Mutating a minibinder against a Streptomycetaceae transglycosylase SLT domain-containing protein

Target sequence: MERTSKPSYPDNLNGWVAEAVDVMRTRGIPGSAAAIHVAIEHESGGDPDATNYDDLNARAKNNSRGLMQVVPTTFRAYHVPGTSWDITDPVANICAACAYAADTYGSIDNVVATRCGGKCWKGY

Starting binder sequence: QSVRELAEEVLRLLREGGERPEAFVDALDRFAREASRRDDEAGRRLARRFYPIAEHHPKLAPYL

Modelled complex:
């Protein structure tokens, strides 16, 4: 038995987002599950293995990866303690993306708001 | 190695003007990982400054 118990999360998109939000709350990283879901749908369609081969980052060998399409240098710079160092790990990817969004835009919710709630999506 | 010592190594390699780019990338990776492992907020903030500097450095960027 562990000293502390943690919530059980389903091994699916909803579970990954819920776990990431809990980690973010512990770390003081702002972001709602709703905003994260909007970003994920636009960035990867919910595929944790998504890789973008056609953008400027791809040409610099810094391909956007994972649920929120985080570039490797951003992932390393914004790595959230206690999460995996695997950029395709759903929880680690979401957490790093939201930490980056917090620093750059104030929050992932602000990113979504400036994309018309998702209706006029452009990257972030 | 302490987070401070790792940061100093990154700075030393950066002051060399990117002459040892593979050593720099290894040092930066070790620094970022140790700052995260120790939950060292100042170290993490510093790593966030190093990566953009390296990304815009013509000798270092290709090795990131």
């Amino acid at each position: 038995m562990e000293r502390t118990s943690k919530p059980s999360y389903p091994d699916n998109l909803n579970g990954w987002v819920a776990e990431a939000v809990d980690v973010m709350r512990t770390r003081g990283i702002p972001g709602s599950a709703a905003a994260i879901h909007v970003a994920i749908e636009h960035e990867s369609g919910g595929d944790p293995d998504a890789t973008n081969y056609d953008d400027l980052n791809a040409r610099a060998k810094n391909n956007s990866r994972g649920l929120m399409q985080v570039v490797p240098t951003t992932f390393r710079a914004y790595h959230v303690p206690g999460t995996s160092w695997d950029i395709t790990d759903p929880v680690a990817n979401i957490c790093a993306a939201c930490a980056y969004a917090a620093d750059t835009y104030g929050s992932i919710d602000n990113v979504v708001a400036t994309r018309c709630g998702g209706k006029c999506w452009k990257g972030y | 190695q302490s987070v401070r010592e790792l940061a100093e190594e990154v700075l030393r390699l950066l002051r060399e003007g990117g002459e040892r780019p593979e050593a720099f990338v290894d040092a930066l990776d070790r620094f970022a990982r140790e700052a995260s492992r120790r939950d060292d907020e100042a170290g993490r903030r510093l790593a966030r400054r190093f990566y953009p500097i390296a990304e815009h450095h013509p000798k270092l960027a290709p090795y990131l």

All structures and outcomes described here were computed, and none was confirmed by experiment.

1. The Ser36Asp change was predicted to hurt binding severely. Ser36, in the binder's second helix, had formed a hydrogen bond with His79 in a target loop, but the mutant could not be placed reliably on the target. The site may have been unable to accommodate a larger, charged group. The starting design remained the current lead.

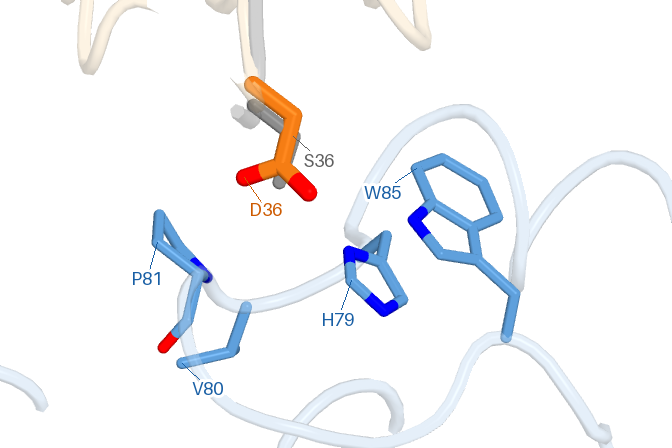
Ser36Asp near target His79, Val80, Pro81 and Trp85, with the old side chain in gray, the new one in orange and the target's residues in blue. Throughout, dashed lines are the polar contacts of just the one model drawn; the text follows the consensus of the predictions, so the two can differ.

2. With Arg33Glu, Ala47Val and Glu55Gln, the binder was expected to bind more tightly. In the second helix, Glu33 kept the contact with target Trp85. In the third, Val47 reached target Ala77, which alanine had not steadily touched, and Gln55 retained the hydrogen bond to target Thr73. Binder Asp29 also gained a salt bridge with target Arg76. No single mutation could be credited, and all three entered the current lead.

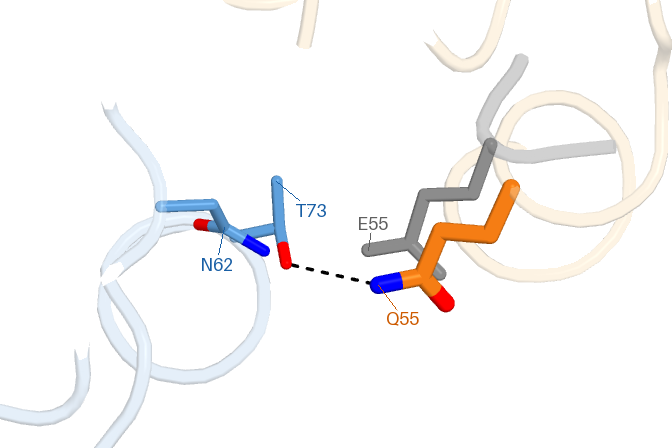
Glu55Gln beside target Asn62 and Thr73.

3. Once Arg48Pro was in the sequence, predicted affinity was much lower. Arg48, in the binder's third helix, had lain against target Ala77 and Tyr78 and hydrogen-bonded to the Ala77 backbone. Proline has no hydrogen to donate and tends to disrupt helices, either of which could explain why no dependable binding mode emerged. The mutation was dropped.

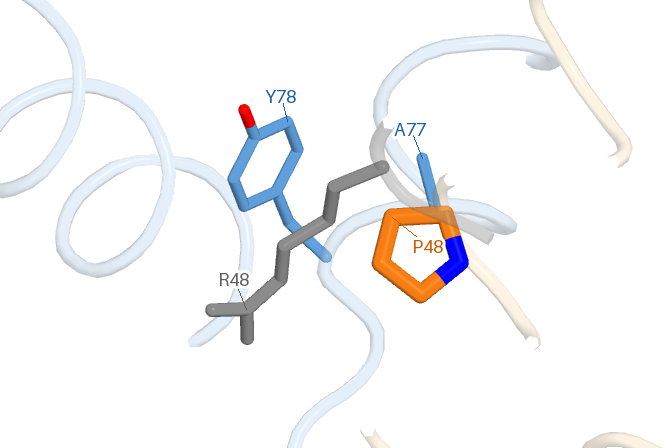
Arg48Pro beside target Ala77 and Tyr78.

4. Given Ser36Glu, Tyr51Phe and Tyr63Arg, modelled binding was greatly diminished, and the binder's position became uncertain. Ser36 had contacted target His79 and Trp85. Tyr51, in the third helix, had covered target Thr73, Arg76 and Ala77 and hydrogen-bonded to Arg76, while Tyr63, in the binder's tail, had made a backbone hydrogen bond to target Lys61. This mutant alone could not show which change mattered, and none was kept.

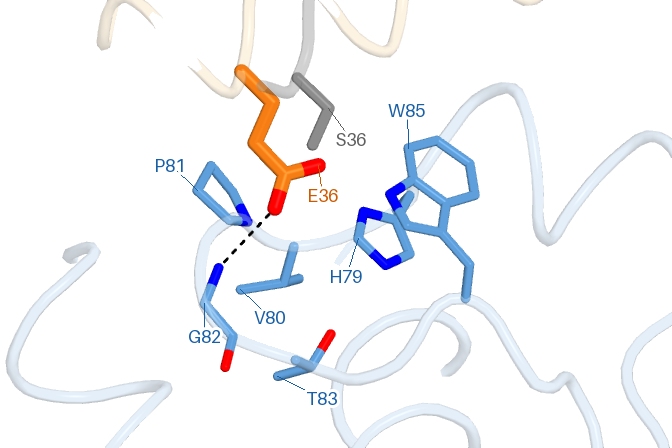
Ser36Glu beside target His79, Val80, Pro81 and Trp85.

5. The Ser36Lys change was computed to weaken binding sharply. No convincing complex replaced the one in which serine had hydrogen-bonded to target His79 and rested against Trp85. Since both an acidic and a basic replacement had fared badly, the site probably required a small, uncharged side chain. Ser36 stayed.

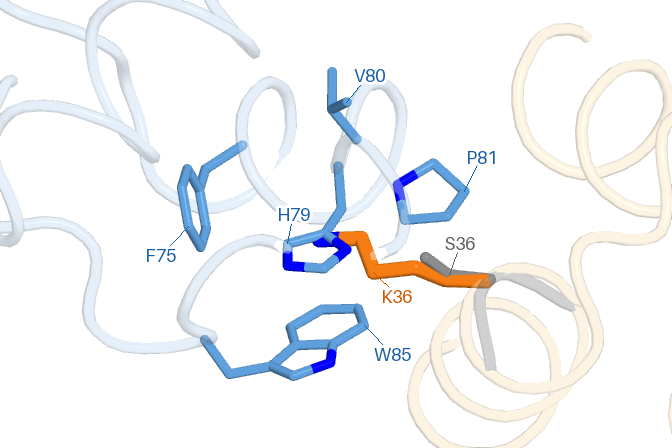
Ser36Lys, with the mutant laid onto the earlier design's pose, near target Phe75, His79, Val80, Pro81 and Trp85.

6. With Tyr51Phe alone, the binder was expected to bind far less tightly, and its placement was again unreliable. Phenylalanine preserved the ring that had covered target Thr73, Arg76 and Ala77 but lacked the hydroxyl, which suggested that the hydrogen bond to Arg76 was important. This mutation could by itself have accounted for the result of mutant 4. It was discarded.

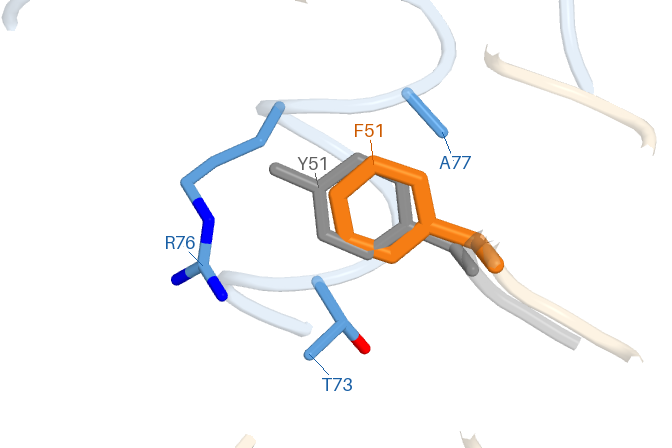
Tyr51Phe beside target Thr73, Arg76 and Ala77.

7. Once Ala42Glu was introduced, predicted affinity was essentially unchanged. Neither alanine nor glutamate at this position in the binder's third helix made lasting contact with the target, so the added charge presumably had little to attract or repel there. The current lead kept Ala42.

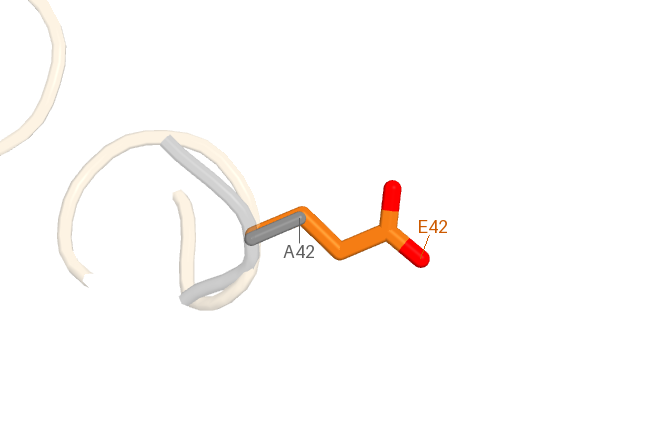
Ala42Glu, with no target residue close enough to be drawn.

8. Given Arg44Gln, modelled binding was improved. Arg44, in the binder's third helix, had touched target Pro81 but also held a positive charge close to target Arg27. Neutral glutamine kept the Pro81 contact and added a hydrogen bond to the backbone of target His79, so it probably exchanged a repulsion for an attraction. Binder Ala32 and Ser36 also settled against target Arg76 and His79, respectively. This mutant became the current lead.

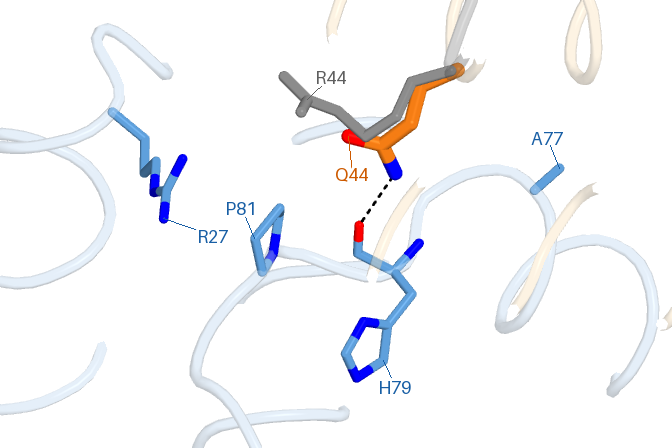
Arg44Gln among target Arg27, Ala77, His79 and Pro81.

9. The Pro52Lys change was predicted to help binding. Proline, in the binder's third helix, had made no consistent contact, whereas lysine formed a salt bridge with target Asp103. The binder shifted: its Tyr51 now hydrogen-bonded to target Thr74 and lay against Thr74 and Tyr78, while its Arg48 no longer rested on Ala77. The gain could have come from the charge pair, the removal of proline from a helix, or the new seating. Lys52 joined the current lead.

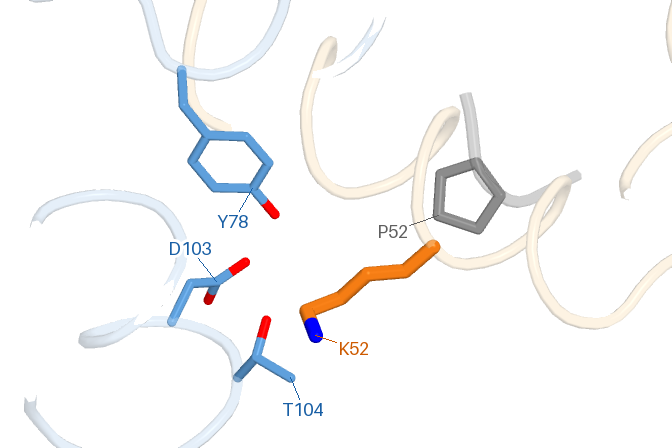
Pro52Lys near target Tyr78, Asp103 and Thr104.

10. With Val47Leu, the binder was expected to bind about as tightly as before. Both side chains touched target Ala77, and the larger leucine found no additional partner. Either seemed adequate for this small nonpolar contact, and the current lead retained valine.

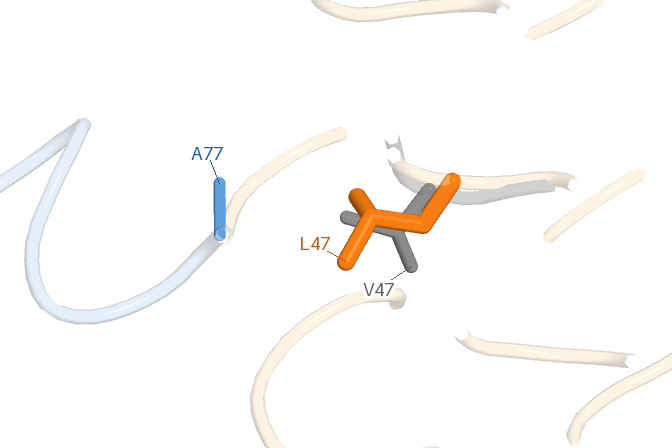
Val47Leu beside target Ala77.

11. Once Tyr51Thr was in place, computed affinity was much lower. Tyrosine had hydrogen-bonded to target Thr74 and nestled among Thr74, Ala77, Tyr78 and Tyr100, but threonine only grazed Thr73. Binder Arg48 regained its packing against Ala77, yet Ser36, Gln44 and Leu64 each lost an interaction. Taken with Tyr51Phe, this suggested that the site needed both the bulk of a ring and a hydroxyl at its far end. Tyr51 was retained.

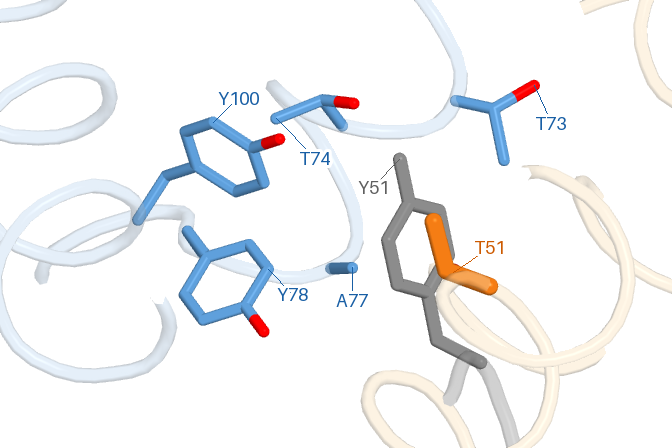
Tyr51Thr among target Thr73, Thr74, Ala77, Tyr78 and Tyr100.

12. Given Arg48Leu, predicted binding was greatly diminished, with no trustworthy arrangement of the two proteins. Leucine suits a helix well, so helix disruption could not be the whole explanation at this position. Like proline, it lacked the long, hydrogen-donating side chain that had let arginine lie along target Tyr78 and reach the Ala77 backbone. The mutation was not kept.

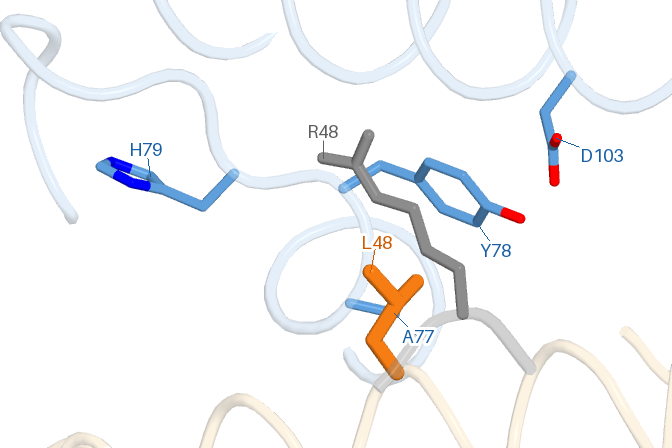
Arg48Leu near target Ala77, Tyr78, His79 and Asp103.

13. Together, Ala32Val, Arg48Asn and Pro62Ala were predicted to hurt binding severely. The binder adopted a different orientation, in which Val32, in its second helix, met target Trp85 instead of Arg76. Asn48 hydrogen-bonded to the backbone of target Arg76, Ala77 and His79 but lost the Tyr78 contact, and Ala62, in the tail, gave up a faint contact with target Asn57. The new hydrogen bonds evidently did not compensate, although the loss could not be assigned to one mutation. All three were dropped.

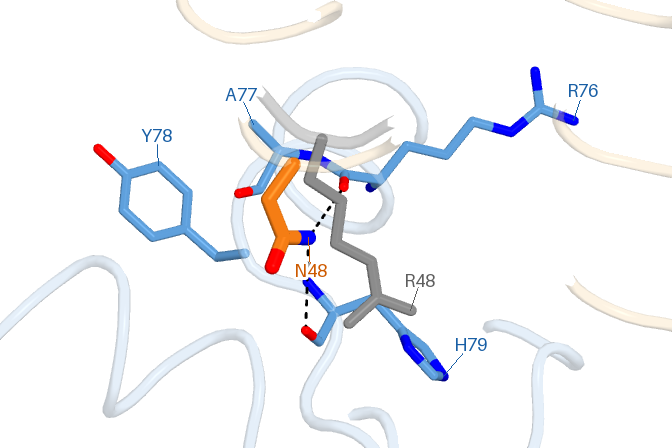
Arg48Asn, with the old binder laid onto the new pose, beside target Arg76, Ala77, Tyr78 and His79.

14. With Glu33Leu, the binder was expected to bind far less tightly and could not be positioned with any certainty. Glutamate had lain against target Arg76 and Trp85. Leucine might have suited the tryptophan, but the neighboring arginine probably favored a long side chain with a polar tip. The current lead kept Glu33.

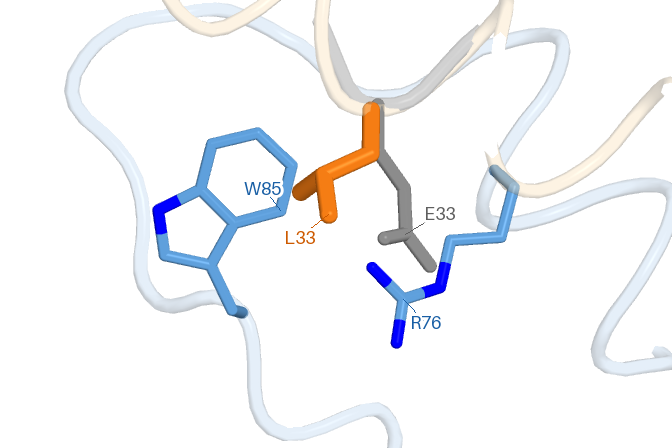
Glu33Leu beside target Arg76 and Trp85.

15. Once Ala32Tyr, Val47Met and Lys52Asn were combined, predicted affinity was much lower and no well-defined complex emerged. The original residues had contacted target Arg76, Ala77 and Asp103, respectively. Tyrosine may have crowded Arg76, and neutral asparagine could not form the salt bridge to Asp103, but the individual effects were not separable. None was carried forward.

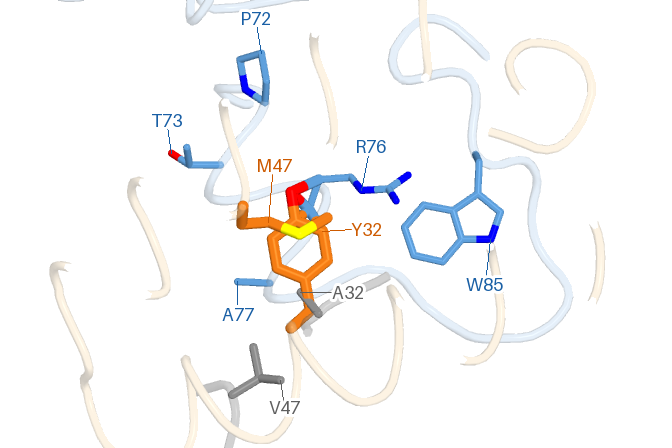
Ala32Tyr and Val47Met near target Pro72, Thr73, Arg76, Ala77 and Trp85.

16. Given Leu64Ile, modelled binding was improved. Leucine, at the binder's C-terminus, had made a backbone hydrogen bond to target Asn62. With isoleucine, that bond went to target Asn57 and the residue also rested against Thr73. Because the two side chains are isomers, the benefit probably came from shape, with the different branching seating the tail better. This mutant became the current lead.

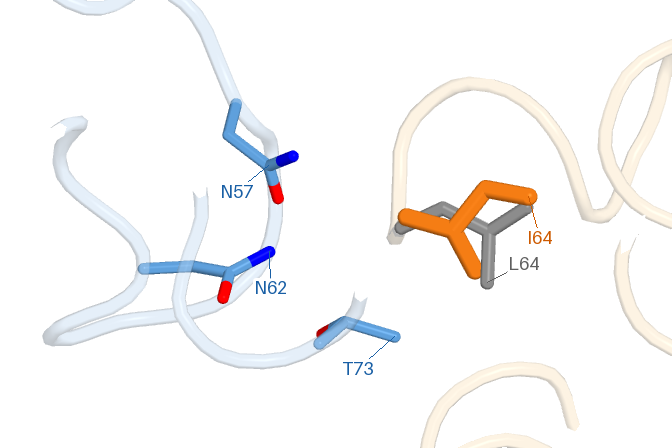
Leu64Ile near target Asn57, Asn62 and Thr73.

17. The Asp39Leu change was predicted to weaken binding sharply. Asp39, in the loop between the binder's second and third helices, had formed a salt bridge with target Arg27 and touched Pro81. Leucine kept only the Pro81 contact. Binder Val25, Asp26 and Asp29 also lost their hold on target Arg59, although Lys52 regained a salt bridge with Asp103. The Arg27 charge pair thus appeared to help orient the whole binder, and Asp39 stayed.

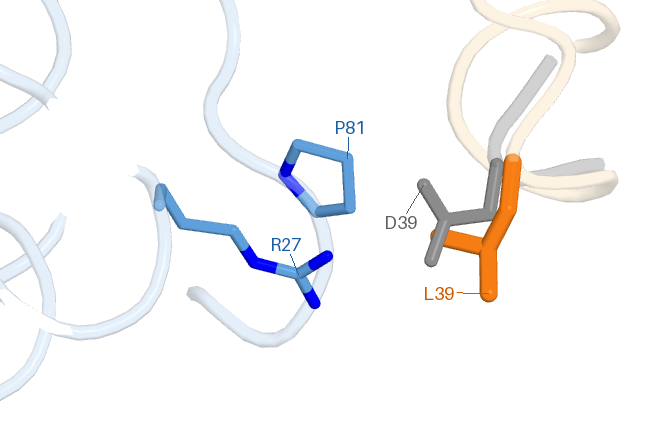
Asp39Leu beside target Arg27 and Pro81.

The best design was mutant 16, which carried Arg33Glu, Arg44Gln, Ala47Val, Pro52Lys, Glu55Gln and Leu64Ile. It was predicted to bind far better than the starting design, with a confidently modelled interface.

Final binder sequence: QSVRELAEEVLRLLREGGERPEAFVDALDRFAEEASRRDDEAGQRLVRRFYKIAQHHPKLAPYI

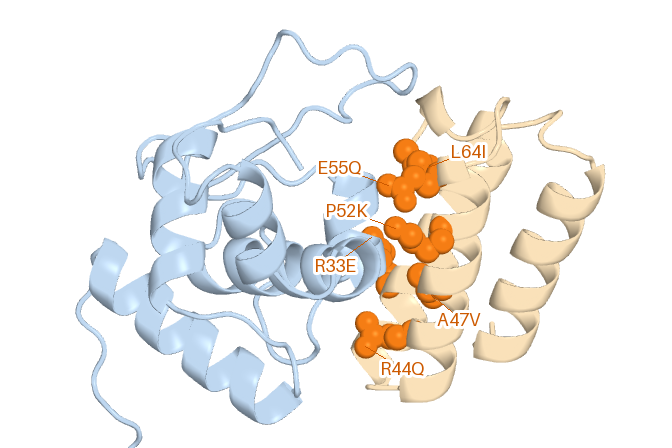
The whole final complex, with the target in pale blue, the binder in pale orange and the side chains that differ from the start as orange spheres.

The predictions favored an interface centered on the target's Thr73 to Trp85 stretch. At binder position 51 they called for tyrosine, with its ring among target Thr73, Thr74, Ala77, Tyr78 and Tyr100 and a hydrogen bond to Thr74. They preferred arginine at 48, reaching target Tyr78 and the Ala77 backbone, and a small serine at 36, against target His79 and Trp85. Valine or leucine at 47 served to cover target Ala77.

Around this center, the predictions favored acidic side chains facing the target's arginines: binder Asp39 with Arg27, Glu33 with Arg76, and, in positions never varied, Asp26 with Arg59 and Asp29 with both Arg59 and Arg76. They also favored neutral glutamine at 44 and isoleucine at 64. Lysine suited position 52, near target Asp103, although in the final complex it hydrogen-bonded to Thr104, with binder Gln55 bonding to Tyr100.

The features to avoid, by these predictions, were a positive charge at 44 near target Arg27, larger charged residues at 36, the loss of either the hydroxyl or the ring at 51, and nonpolar replacements for the charged residues at 33, 39 and 48.